The binder covers a largely helical patch of the bacterial large ribosomal subunit protein uL6, together with a neighboring strand and loop. Leucine, proline and alanine give this surface a nonpolar character, while lysines and an arginine add positive charge. The binder is a 94-residue minibinder that meets it mainly through its second and third helices.

Target sequence: MSRIGKIPVDIPEKVKVQVSDQRVEVEGPKGKLSLALPPLASVAVNDNQVVVTRADDTKPSKAQHGLTRSLVQNMVIGVTTGFAKQLEIQGVGFKATLANAKITLNLGYSHEIVYPVPPSIDVTIEENGTRVKIEGPDKALVGKVASEIRSFYPPEPYKGKGVRYSDEQVRRKEGKSVK

Starting binder sequence: SEEERFQRTLARVRGMIPFEIMQIDPEELVIRFVLDGEVYELPASERELRYMVYALNFFFSQEPDARDYILEELTKVLKDFVEEAEEEAEAASQ

Predicted starting complex, target first:
């Protein structure tokens, strides 16, 4: 079975997709996103689906086709259910607080770190400041925000102290000879 | 010339992709990439590699701040192509 046959992007009832002048705009309950298409890509809305057309069945055409479709699919998911990244903060006295659309991080430095939250991003602070949930319709922006916050103190290999993604593995060495 | 334009485009795209994440070389006829710590190779013709270079140049030029996102999504697509080739090879050996 060809991956091509699985590729049309379904448009949910509360989502509107408009294609004009080499742009795709997607609007839903959680927001509105836009993507510029390359000059050789063709995108159409057919009934309740977005169809991306490719030139041939070569691997790069399939890859460009698959990439464009993946980006559009992510826009649809983003404006309906949204995307989320969750960070966990480990370390004695380490915490995050949220006020006035700014995250304040205490990560053991001599100063606090202040991170302004972009307008379309919702931040939830949980577990008394040790868990940060970052949500929004724009998958790229959610990932960027999470990555920047993690970069303030990436996790240490042995103690696990630092800021990590909730699904990130941090190796620990215990009960073994170390040389 | 057309070849000079391609070489400038290739150089630009290569400058935007960390060498340790992905390598595109039309003379080697392969795309090498890393996903989740694993190295993959995808064979491709010279024409296919040229199309990939121009497409990446377009996407990177439109959304410079989304390069990591574009690369993440692309490597997932390319990994699927490698897995398809491996499944075909296993089926042929049975």

All the structures and binding outcomes described here are computed, and none has been measured. Each mutant is compared with the baseline, the best design up to that point.

The mutation Y69->S is predicted to weaken affinity for the target. In the binder's third helix, Y69 lies against target L71, K139 and A140 and hydrogen-bonds to N74. Serine keeps a hydroxyl but probably cannot reach these partners, and the mutant has no reliable docking.

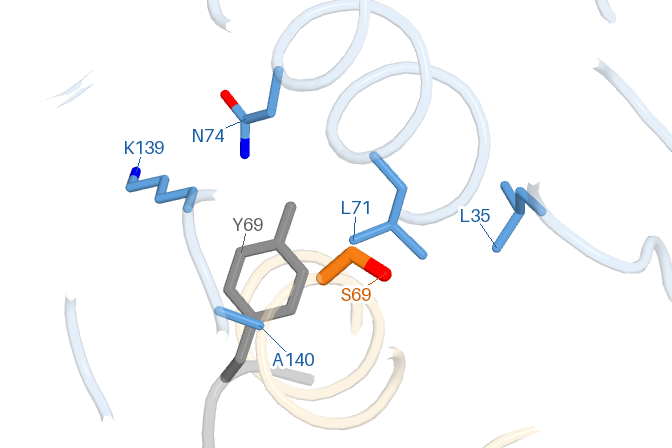
Y69->S overlaid on the baseline pose near target L71, N74, K139 and A140, with the old side chain gray, the new one orange and target residues blue. The close-ups each come from a single predicted structure, whose polar contacts are dashed; the description keeps to bonds found in a majority of the models.

It seems that P43->A, E48->L and Y51->W, placed together in the baseline, are unfavorable to predicted binding. Binder E48 rests on target T58 and P60, whereas binder P43 and Y51 only graze target K59 and Q64, respectively. The mutant's placement is uncertain, and no single mutation can be blamed.

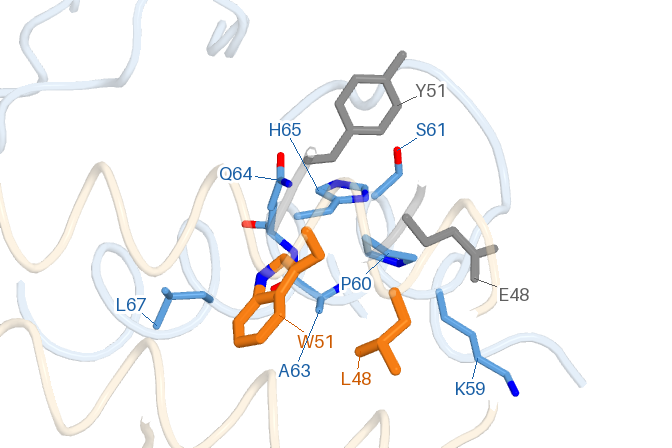
Y51->W and E48->L overlaid on the baseline pose near target K59, P60 and Q64.

Computed against the baseline, E48->S is negative for binding. Serine may be too short to preserve the glutamate's contacts with target T58 and P60, although no dependable structure emerges to confirm this.

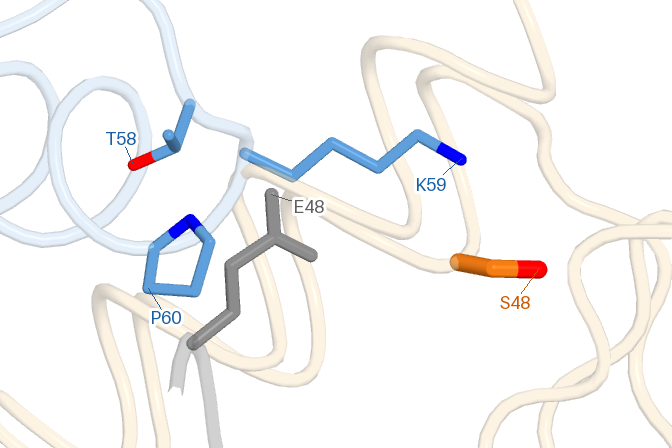
E48->S overlaid on the baseline pose beside target T58, K59 and P60.

Adding E73->I to the binder is expected to make binding weaker. The glutamate hydrogen-bonds to target S70, touches L71 and forms a salt bridge with K139. Isoleucine might suit the leucine but can make neither polar interaction, a likely reason why this mutant finds no well-defined position.

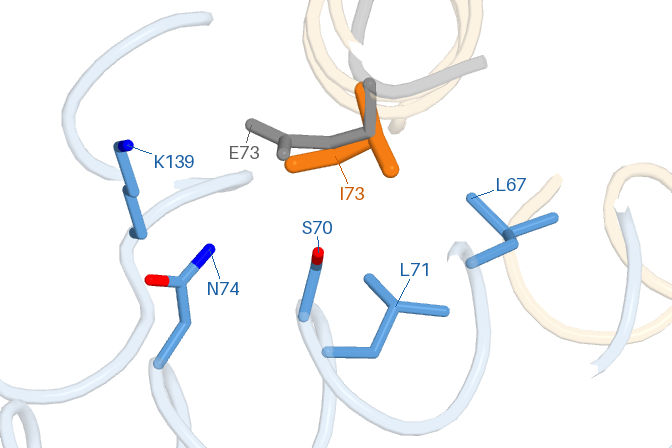
E73->I with target S70, L71 and K139.

With E48->D, the binder's modelled hold on the target loosens, and its orientation is in doubt. Aspartate keeps the charge but is one methylene shorter. Taken with the serine result, this suggests that reach toward target T58 and P60 matters and that charge alone is insufficient.

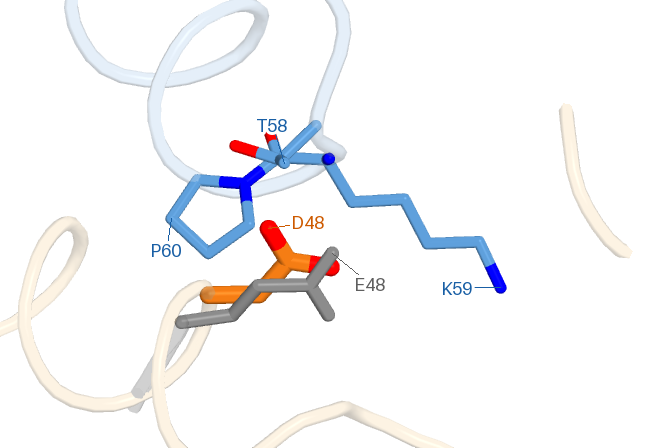
E48->D superposed on the baseline pose near target T58, K59 and P60.

For F81->D, the prediction is a setback. The binder's ring lies on target K62 and A63, and the mutant cannot be placed with confidence. A nearby lysine does not guarantee a home for an acid: its hydrocarbon stem also offers nonpolar surface, against which a carboxylate may be costly to bury.

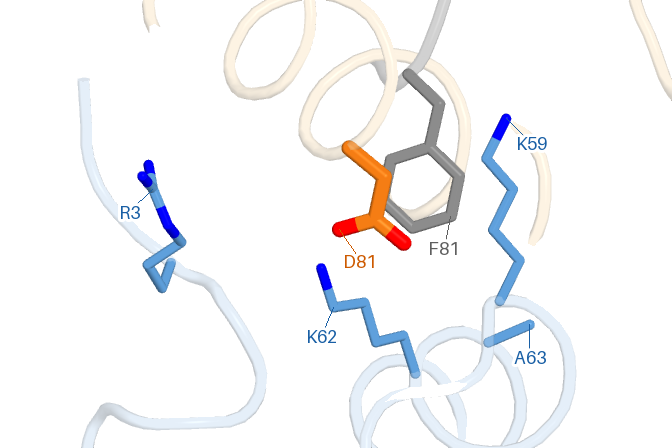
F81->D with target R3, K59, K62 and A63.

The mutation Y51->E greatly improves predicted affinity. The tyrosine, in the binder's second helix, only brushes target Q64, while the glutamate settles against target P60. Binder E48 gains a hydrogen bond to the backbone of target K59, and binder M52 gains contacts with target K59 and A63. In exchange, binder F58 leaves target P39 and binder V77 leaves target A63. The slimmer, acidic side chain may let the helix seat better on this lysine-bearing stretch. This mutant becomes the baseline.

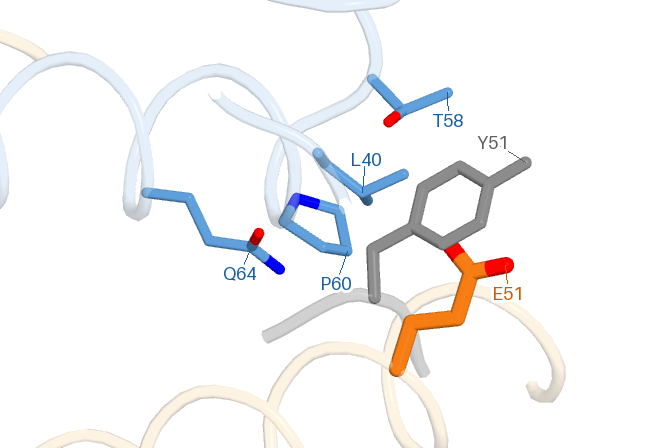
Y51->E with target T58, P60 and Q64.

In the model, A44->L appears favorable to binding. The alanine, in a binder loop, has no lasting contact with the target, but leucine reaches target K59. The benefit plausibly comes from covering the lysine's hydrocarbon stem, and the mutation is carried forward.

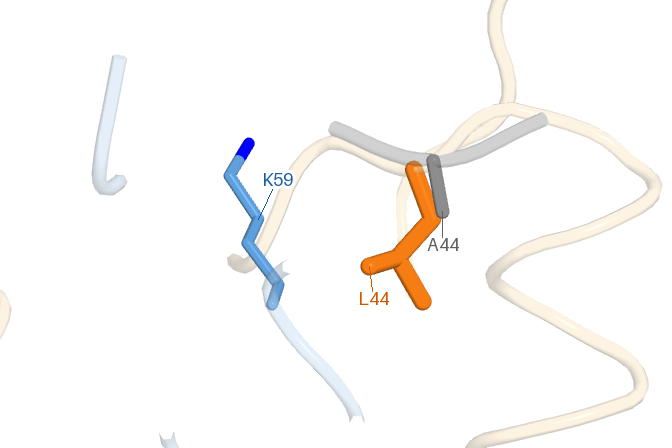
A44->L beside target K59.

The computed outcome of D36->Y against this baseline is strongly negative. The aspartate, in a binder loop, makes only glancing contact with target R171, and tyrosine finds no steady partner. Elsewhere, binder F59 loses target Q64 and binder V77 loses target L67. An indirect shift is possible, but the local contacts do not explain so large an effect.

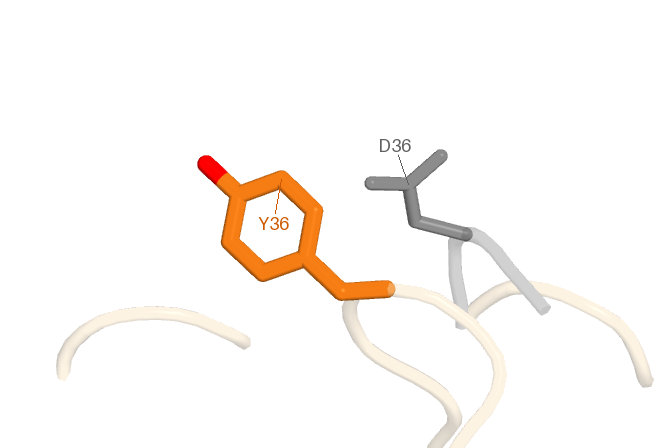
D36->Y, with the old binder overlaid on the new pose and no target residue near enough to draw.

Adding E48->I, Y69->L and D80->M is expected to make binding far weaker. In the baseline, binder E48 touches target P60, binder Y69 retains its packing and its hydrogen bond to target N74, and binder D80 forms a salt bridge with target R3 while touching I4. The mutant yields no trustworthy complex. Its nonpolar replacements cannot supply those polar bonds, which may account for the loss, though the individual effects cannot be separated.

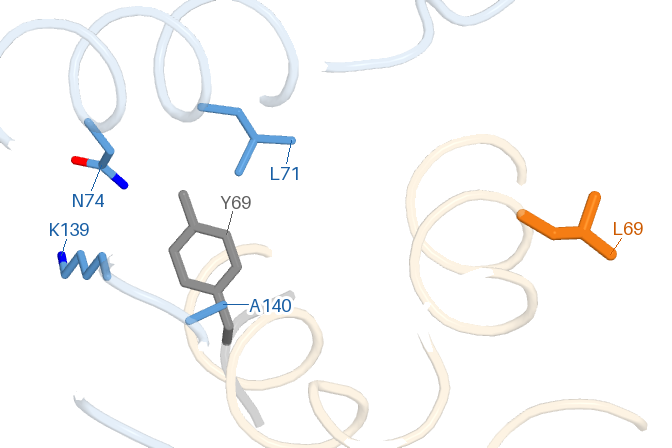
Y69->L overlaid on the baseline pose near target L71, N74, K139 and A140.

With A55->F, the binder's predicted hold tightens. From the second helix, alanine touches only target Q64, whereas phenylalanine spreads across A63, Q64 and L67. Binder F58 also regains target P39. Binder F59, Q62 and V77 give up contacts with target Q64, A36 and L67, respectively, but the ring's broader coverage of the target helix apparently outweighs this. F55 joins the baseline.

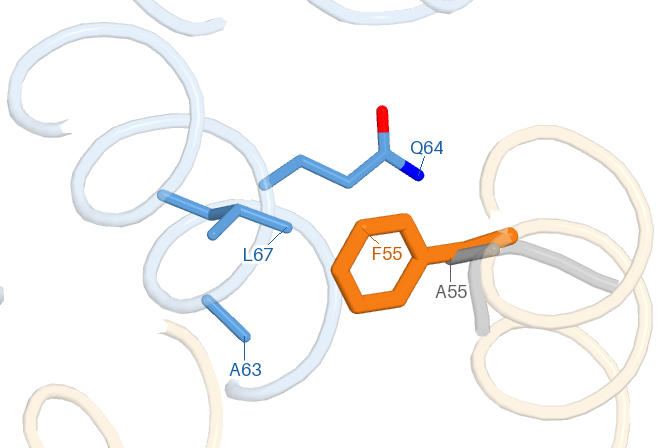
A55->F with target A63, Q64 and L67.

In sum, E38->L is computed to be a neutral change. The glutamate, on the binder's third strand, lies along target K173, E174 and G175, while leucine holds no steady contact. Binder P43 and V82 also lose target V178. These contacts with the target's C-terminal tail seem to contribute little, and the baseline keeps E38.

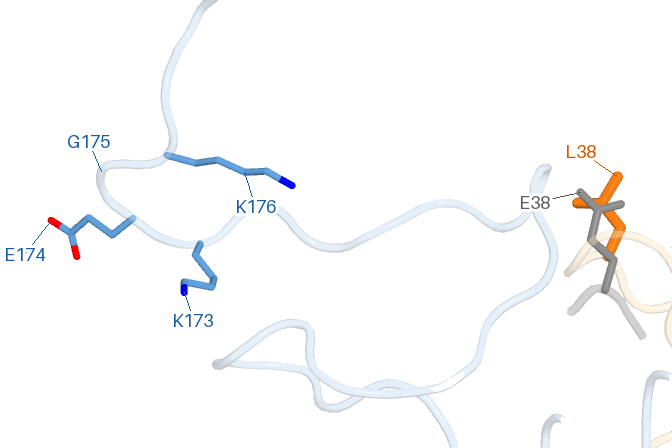
E38->L beside target K173, E174, G175 and K176.

The mutation V39->E leaves predicted affinity about as it is. Valine skims target G175 and K176, and the glutamate residue makes a backbone-to-backbone hydrogen bond with K176. Such a bond does not use the new charge and may merely replace one to water. The mutation is not kept.

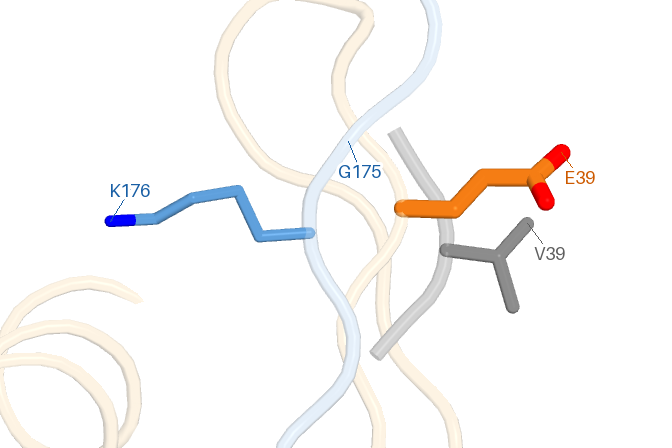
V39->E beside target G175 and K176.

Placed in the baseline, V77->R appears highly unfavorable to modelled binding. The valine, in the binder's third helix, sits against target G66, where the lack of a side chain lets helices approach closely. Arginine probably crowds this spot and brings positive charge near the target's lysines, though the mutant's arrangement remains unresolved.

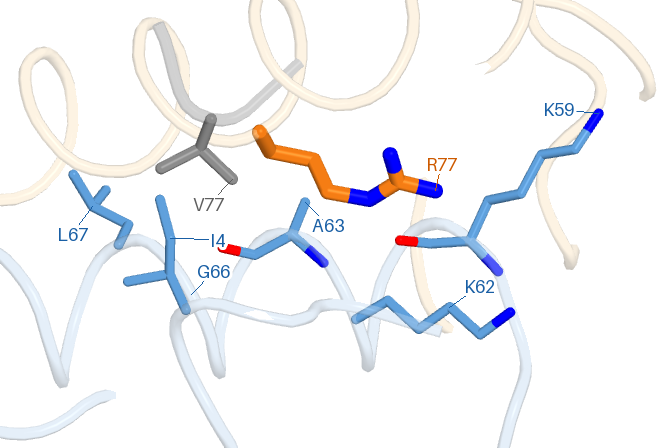
V77->R overlaid on the baseline pose near target K62, A63, G66 and L67.

Computed together against the baseline, V77->M, F81->Y and E83->Q are negative for binding. Methionine keeps target G66 and adds A63. Tyrosine touches target M1 instead of K59 and K62, and glutamine gives up the glutamate's salt bridge with target K176. Binder E38, P43 and L74 also lose target K173, V178 and L67, respectively. The changed ring contacts or the missing charge could be responsible, but no mutation is isolated here.

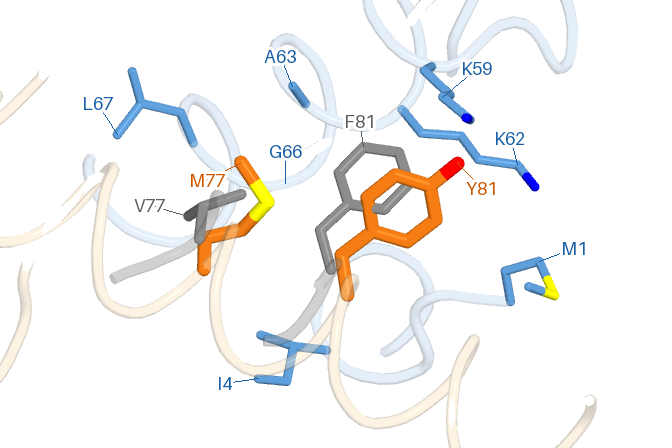
V77->M and F81->Y with target M1, K59, K62, A63 and G66.

Adding F19->P, F59->M and F81->L is predicted to make binding tighter. Binder position 19 lies in a loop, with no stable target contact before or after. Methionine at 59 keeps target P38 and L67 but releases L71, and leucine at 81 covers target K62 and A63 in place of K59 and K62. Binder L42, F55 and Q62 pick up target K59, P38 and A36, respectively, while binder E38, P43 and L74 lose the same contacts as in the preceding mutant. Smaller nonpolar side chains may let the interface settle around F55, and proline may stiffen its loop, but the credit cannot be divided. All three are carried forward.

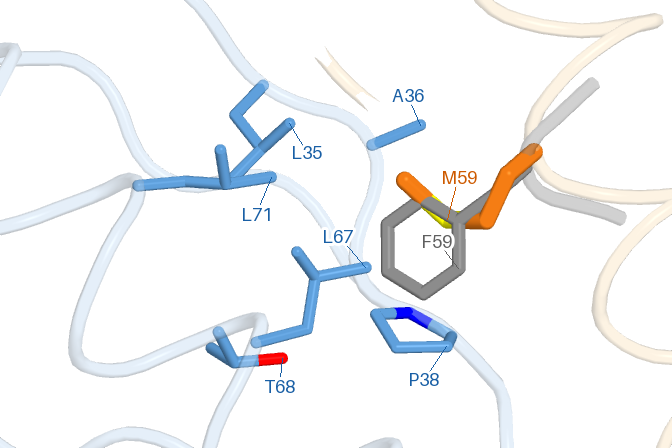
F59->M with target P38, L67 and L71.

With L81->A, the binder's computed hold is essentially unchanged, although alanine loses the leucine's contacts with target K62 and A63. Bulk here seems dispensable in this baseline, so the earlier aspartate may have suffered more from its charge than from its size. L81 stays.

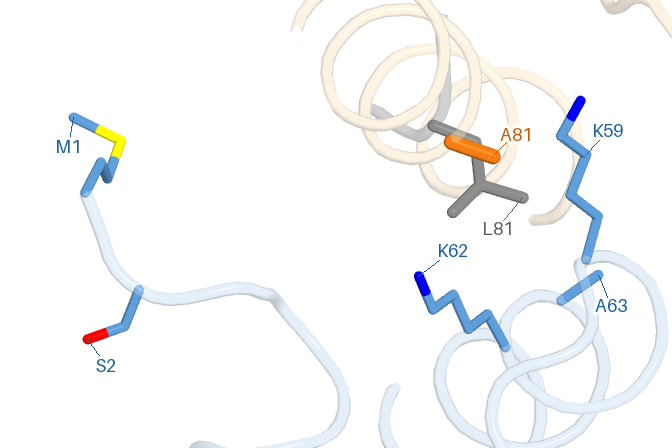
L81->A with target K59, K62 and A63.

The best design overall carries F19->P, A44->L, Y51->E, A55->F, F59->M and F81->L. Its interface is modelled with confidence, and it is predicted to bind far better than the starting design.

Its sequence: SEEERFQRTLARVRGMIPPEIMQIDPEELVIRFVLDGEVYELPLSERELREMVYFLNFMFSQEPDARDYILEELTKVLKDLVEEAEEEAEAASQ

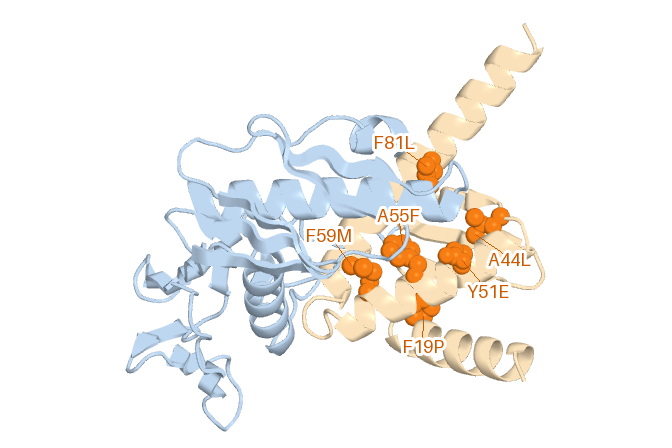
The whole final complex, with the target pale blue, the binder pale orange and the side chains that differ from the start shown as orange spheres.

The predictions favor a binder that covers the target's nonpolar surface and flanks it with polar groups of the right length. Around target K59 and P60, they favor leucine at binder position 44 and glutamates at 48 and 51. Over target P38, A63, Q64 and L67, they favor phenylalanine at binder position 55, with nonpolar neighbors at 52, 58 and 59. On the third helix, they favor tyrosine at 69 and glutamate at 73, which combine packing on target L71 with polar bonds to N74, S70 and K139, and a compact side chain at 77 opposite target G66. Binder position 81 accepts leucine or alanine, and contacts from 38 and 39 to the target's tail appear to matter little.

The predictions disfavor shortening binder E48, giving up Y69 or E73, and placing arginine at 77, aspartate at 81 or tyrosine at loop position 36. Despite the target's positive charge, an acid appears to help only where its length and location also fit.